# Nanobody variants against a Bacillales group-specific protein

The target was the group-specific protein from Bacillales: MNFEKIVNRVTEVIYEREPFLLERFGEQGKEKCREDNHHHMKHLETAYELNQSAFFTDYAVWLAGILNKHGMKTQHLIDNFEIIQAVLADDTDTAEKTEKFNLYLAESIAVLKGEPVKGGV

The starting nanobody, numbered sequentially rather than by an antibody scheme: QLQLVESGGGLVQAGGSLRLSCTASGRTGSMGWFRQGPGKEREFVASISWIGDSTYYADSVKGRFTISRDNAKNTLYLQMNSLKSEDTAVYYCAKSEHDFGAFLYYLEDAYDVWGKGTRVTVSS

This is the structural model for those sequences.
């Protein structure tokens, strides 16, 4: 799995969907978005290495809380995670790792929406 | 125990150097330094991610200060060179259990645990 290629593609998709981001924040904002998505990937990797989805879902809830305090909606984080899932679906390098990352993202999206994760309680 | 222990503060003449240290316990992600000068609000100084691949600096210290970490010792460092009287402050170490990047590093809310601070005085 090539994190740099995934993060670059995720960042491009974010900016394709919301072109005003480049106008509003410039190339520096795009680079910051790329860096933040790199950190999302590192947290997914750590959750995978620990075999603990809670590591990523706790990160997601923590991050959403800070973003909300600074005027960003939780839906923006959910949208970002869904773009990561879409980009991972096109990457076939590591089927098991990709499947786990997608599961961690799906569980986190459910928690962020306030939905119970029945299988995990 | 979730504590941060700073050391290395002191009195130094302008143009001089100091190295601050901060030893953390518990799970540690991004770490940073903040400072509060006399009569001023606390401000961001520098931040570093867990693996050390993301470093950030306030404009006022770029090129003079270097943040680093030794994860084996769970210790954060701030090398401060070419010190100015404006650098006189209490310096606070801060940590988060999470890594974060470009949009969070300067926000105090991103850091969960704070040290008591170490005083740096730069005389002219």
């Amino acid at each position: 799995m090539n994190f740099e290629k995934i993060v670059n593609r995720v960042t491009e998709v974010i900016y394709e969907r919301e072109p005003f981001l480049l106008e509003r924040f410039g190339e520096q904002g795009k680079e910051k978005c790329r860096e933040d998505n790199h950190h999302h990937m590192k947290h997914l990797e750590t959750a995978y290495e620990l075999n603990q989805s809670a590591f990523f879902t706790d990160y997601a809830v923590w991050l959403a809380g800070i973003l909300n305090k600074h005027g960003m909606k939780t839906q923006h984080l959910i949208d970002n995670f869904e773009i990561i899932q879409a980009v991972l679906a096109d990457d076939t390098d590591t089927a098991e790792k990709t499947e786990k990352f997608n599961l961690y993202l799906a569980e986190s999206i459910a928690v962020l929406k306030g939905e119970p994760v029945k299988g995990g309680v | 125990q979730l504590q941060l222990v700073e050391s290395g503060g002191g009195l130094v003449q302008a143009g001089g150097s100091l190295r601050l240290s901060c030893t953390a316990s518990g799970r540690t992600g991004s770490m940073g330094w903040f400072r509060q000068g006399p009569g001023k609000e606390r401000e961001f100084v520098a931040s570093i991610s867990w693996i050390g691949d993301s470093t950030y600096y306030a404009d006022s210290v770029k090129g003079r200060f270097t943040i680093s970490r030794d994860n084996a010792k769970n210790t954060l460092y701030l090398q401060m060179n070419s010190l100015k009287s404006e650098d006189t402050a209490v310096y606070y170490c801060a940590k988060s259990e999470h890594d974060f990047g470009a949009f969070l590093y300067y926000l105090e809310d991103a850091y969960d645990v704070w040290g008591k601070g170490t005083r740096v005085t730069v005389s002219s």

All structures and changes in binding described here were predicted, not measured.

## The binder's CDR3 loop

The first candidate, H98I, lowered predicted affinity relative to the starting design. Neither histidine nor isoleucine at this CDR3 position gave a reliable model of the complex, so no contact could explain the decline. The start remained the working design.

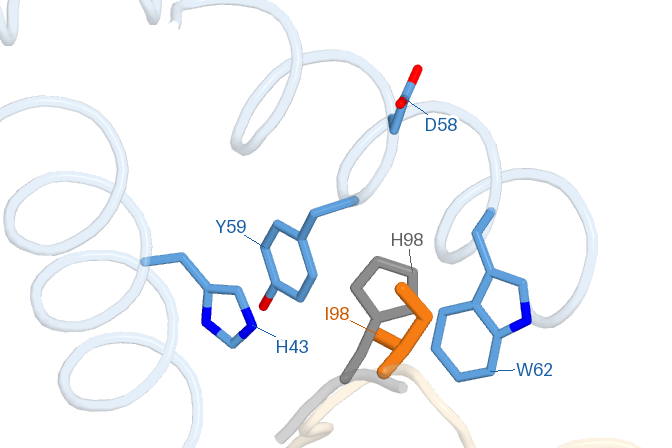
H98I, with the old side chain in gray, the new one in orange, and target His43, Asp58, Tyr59 and Trp62 in blue. Dashes in these pictures mark polar contacts in a single prediction; the discussion ignores those that don't recur across predictions.

S96L was predicted to destabilize the complex. It replaced a small polar side chain near the base of CDR3 with a larger hydrophobic one, but neither version could be placed on the target with confidence, leaving the cause unknown.

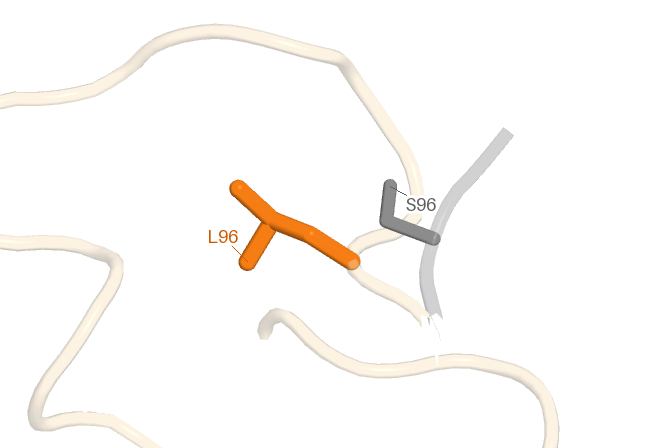
S96L, with the old binder laid onto the new pose and no target residue near enough to draw.

The G101H variant was expected to bind less tightly than the working design. Replacing glycine adds bulk and restricts a loop's backbone, but with both poses uncertain, neither effect could be tied to the result.

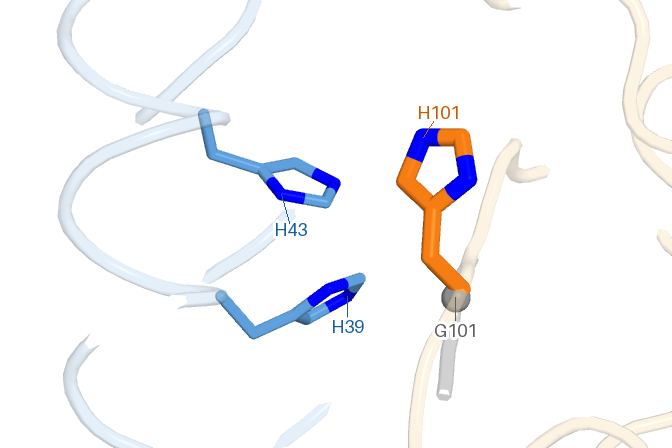
G101H beside target His39 and His43, with the old binder laid onto the new pose.

Predicted affinity also fell with F100Y, which added a hydroxyl to an aromatic ring in CDR3. The binder's placement was again unresolved before and after, so the contacts offered no explanation.

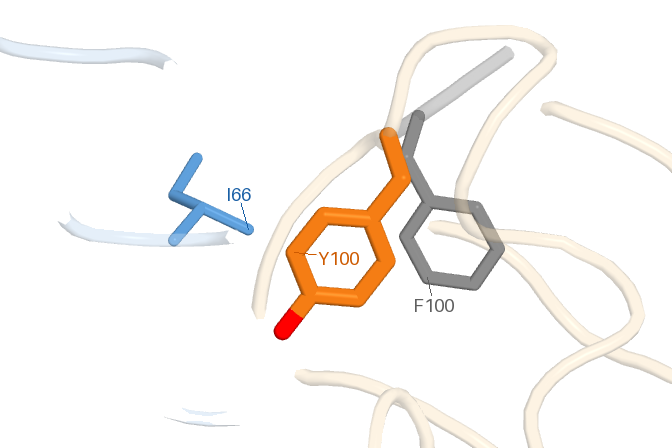
F100Y beside target Ile66, with the old binder superimposed on the new pose.

H98Y greatly stabilized the modelled complex and gave the new working design. Where the histidine version had lacked a dependable pose, binder Tyr98 packed against target His43, Phe55, Tyr59 and Trp62. Its larger, more hydrophobic ring probably suited this aromatic cluster better than imidazole did, helping to anchor the loop.

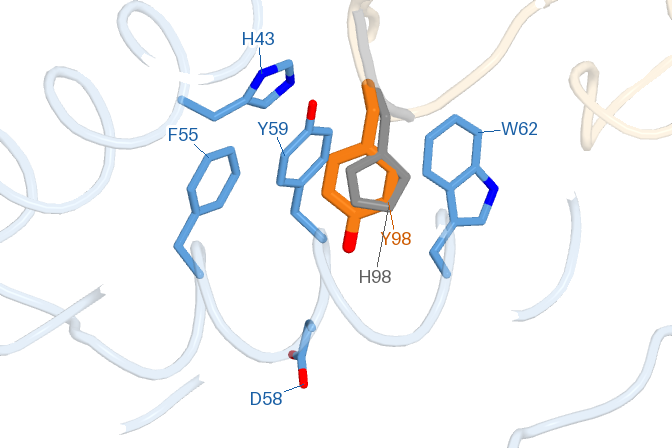
H98Y among target His43, Phe55, Asp58, Tyr59 and Trp62.

The D99Q variant was predicted to bind less tightly than the working design. Binder Asp99 had rested against target His39, formed a salt bridge with Lys42 and made a backbone hydrogen bond to His43. Glutamine kept the histidine contacts and added a hydrogen bond to His39, but lost the salt bridge.

Elsewhere, binder Asp53 lost its own bridge to target Lys42, and binder Ser54 and Phe100 lost hydrogen bonds to target His39. The cost may therefore have come from disturbing a wider polar network.

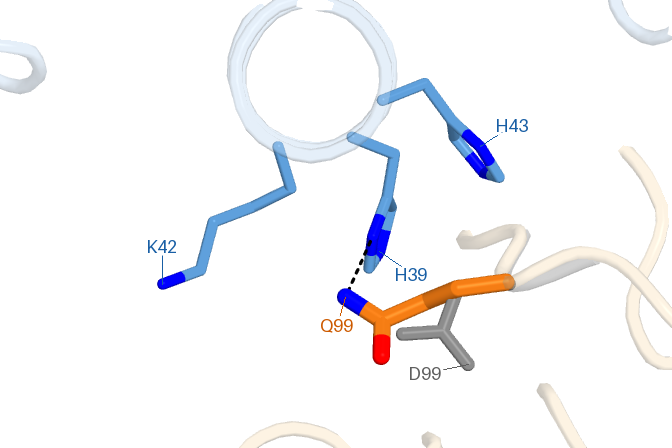
D99Q with target His39, Lys42 and His43.

Y98K sharply reduced predicted affinity. The tyrosine's packing against target His43, Phe55, Tyr59 and Trp62 gave way to an uncertain pose. A flexible, charged side chain was presumably a poor substitute for a flat ring among these aromatic residues.

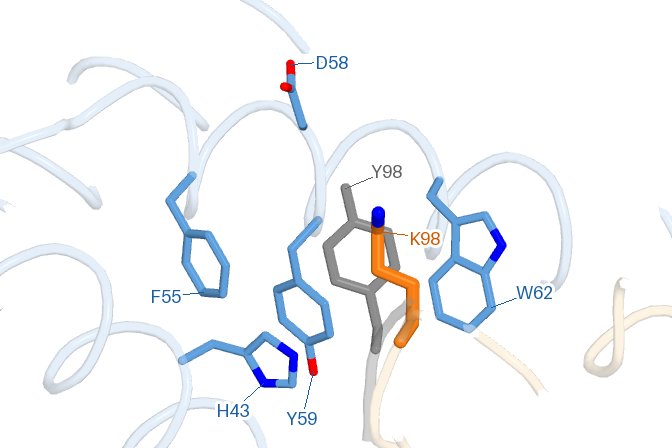
Y98K with target His43, Phe55, Asp58, Tyr59 and Trp62.

Y98F left the computed stability of the complex about unchanged. Phenylalanine lay against the same aromatic cluster as tyrosine and also touched target Asp58. This suggested that the six-membered ring mattered much more than the hydroxyl. The working design kept Tyr98.

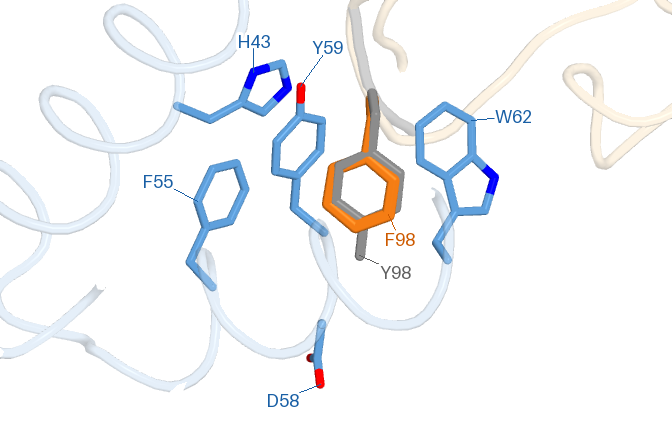
Y98F with target His43, Phe55, Asp58, Tyr59 and Trp62.

## CDR2 and CDR3 along the target's helices

The I51E variant was predicted to bind far more tightly than the working design and replaced it. In CDR2, binder Ile51 had only grazed target Lys42, whereas glutamate formed a salt bridge with it. Binder Asp53 gave up its bridge to that lysine, and binder Phe100 lost its backbone hydrogen bond to target His39. A well-placed negative charge at position 51 apparently outweighed both losses.

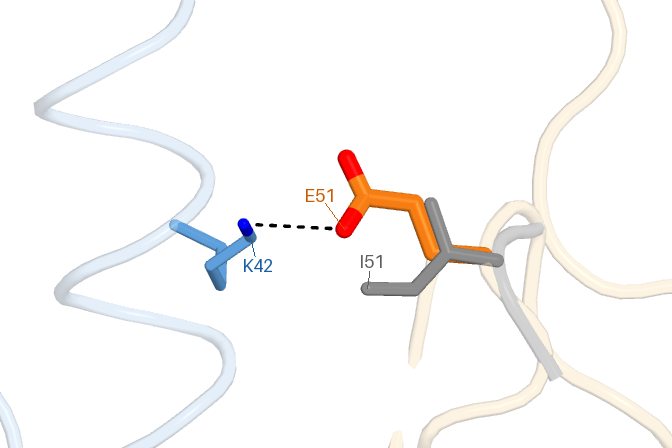
I51E beside target Lys42.

Predicted affinity dropped steeply with Y98V. Binder Tyr98 had still been seated against the target's aromatic cluster, while the valine candidate had no trustworthy pose. Valine was probably too short to cover that surface. Together with the earlier isoleucine result, this suggested that hydrophobicity alone was not enough here.

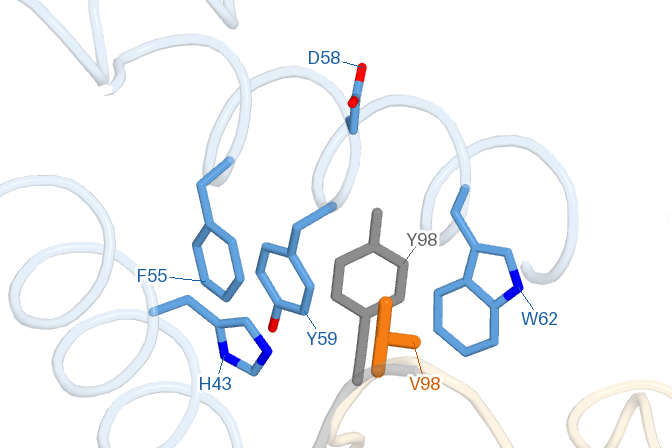
Y98V with target His43, Phe55, Asp58, Tyr59 and Trp62.

F103S stabilized the predicted complex and was carried forward alongside H98Y+I51E. Binder Phe103 had lain against target Lys32 and Asp36. Serine instead hydrogen-bonded to Asp36 through both backbone and side chain. This charged patch seemed better served by a small polar residue than by a bulky hydrophobic ring.

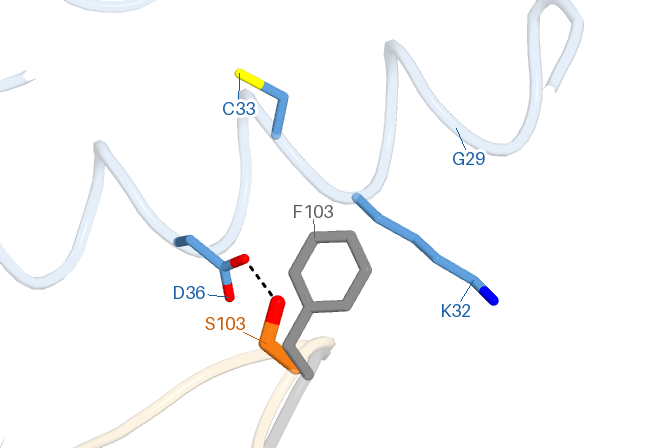
F103S with target Gly29, Lys32, Cys33 and Asp36.

The L104I variant was expected to bind about as tightly as the working design. Leucine and isoleucine both nestled against target Trp62, Leu63 and Ile66, so this hydrophobic surface appeared to tolerate a change in branching at equal size. Binder Leu104 stayed.

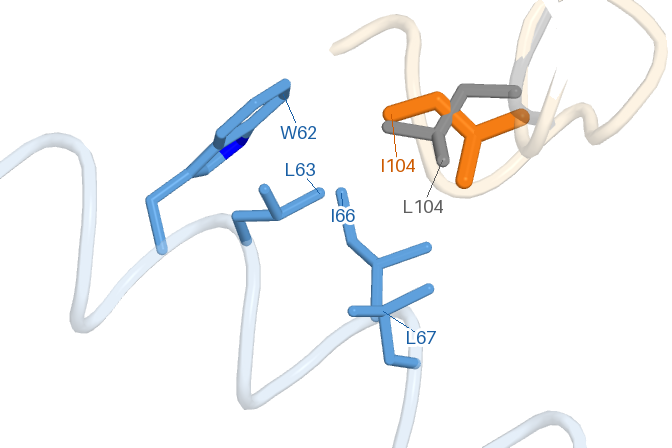
L104I with target Trp62, Leu63, Ile66 and Leu67.

D99I severely compromised predicted affinity. In this working design, binder Asp99 no longer bridged to target Lys42, and isoleucine retained both its packing against target His39 and its backbone hydrogen bond to His43. The direct contacts thus did not explain the drop.

Farther away, binder Asp53 and Ser54 lost their respective hydrogen bonds to target His38 and His39, and binder Ala102 lost contact with target Glu35. As with D99Q, the pattern suggested that aspartate helped hold the surrounding interface in place.

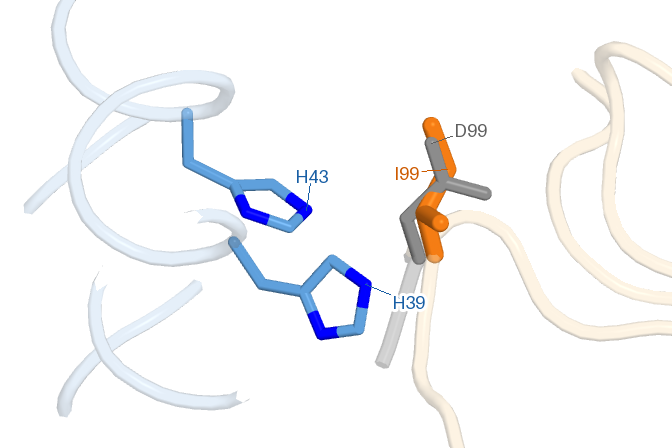
D99I beside target His39 and His43.

S103N destabilized the modelled complex. Asparagine still hydrogen-bonded to target Asp36 and also pressed against it, but the backbone hydrogen bond seen with serine disappeared, as did the packing of binder Tyr56 against target Glu35. Since serine outranked both phenylalanine and asparagine, small size probably mattered here as well as polarity.

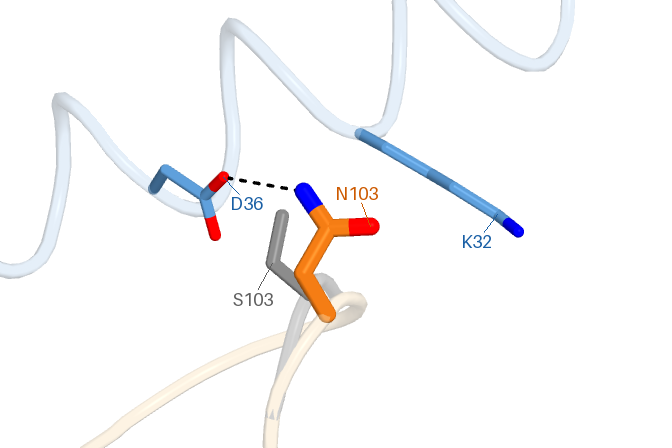
S103N beside target Lys32 and Asp36.

The S49G variant was predicted to bind far less tightly than the working design. Binder Ser49 had made only marginal contact with target His39, and glycine made no lasting contact at all. Yet nearby in CDR2, Asp53 and Ser54 lost their hydrogen bonds to target His38 and His39, and binder Tyr56 lost its packing against target Glu35.

A regained salt bridge between binder Asp99 and target Lys42 did not compensate. Serine may have supported a loop shape that the more flexible glycine could not maintain.

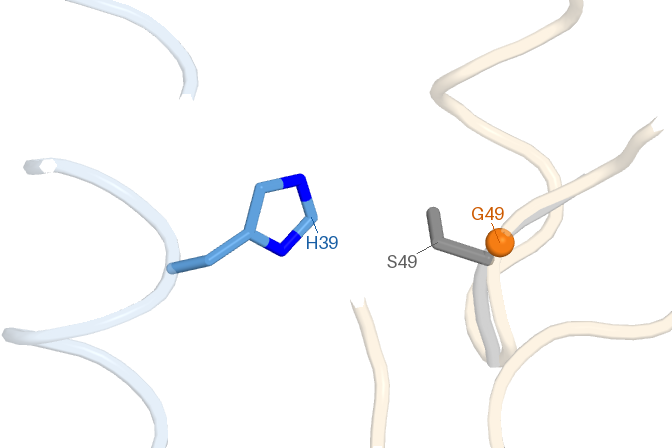
S49G beside target His39.

## The whole interface

The best design was H98Y+I51E+F103S. It had a confidently modelled interface and far better predicted binding than the start.

Its sequence was: QLQLVESGGGLVQAGGSLRLSCTASGRTGSMGWFRQGPGKEREFVASISWEGDSTYYADSVKGRFTISRDNAKNTLYLQMNSLKSEDTAVYYCAKSEYDFGASLYYLEDAYDVWGKGTRVTVSS

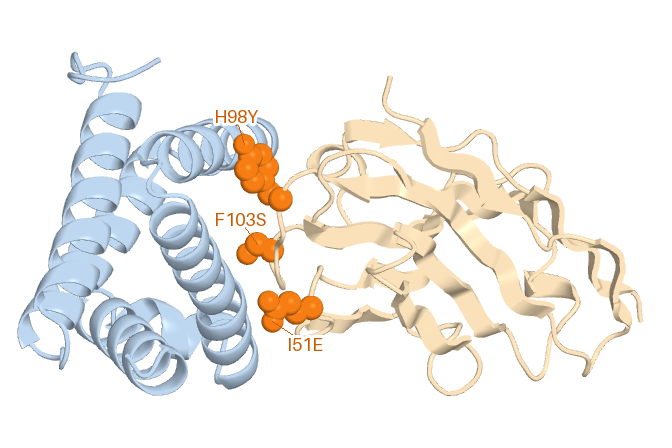
The final complex, with the target in pale blue, the binder in pale orange and the side chains of H98Y+I51E+F103S as orange spheres.

Against this helical site, the predictions favored a six-membered aromatic ring, tyrosine or phenylalanine, at binder position 98, facing target His43, Phe55, Tyr59 and Trp62. Leucine or isoleucine at binder position 104 suited the adjoining hydrophobic surface. On the polar side, they favored an acidic binder Glu51 opposite target Lys42 and a small, hydrogen-bonding binder Ser103 opposite target Asp36.

They also favored keeping binder Ser49 and Asp99, which appeared to support contacts with target Glu35, His38 and His39. The choices to avoid were histidine, lysine or a branched aliphatic residue at position 98, larger side chains at 103, glutamine or isoleucine at 99, and glycine at 49. S96L, F100Y and G101H were disfavored too, though they were tried only in a binder whose pose was uncertain.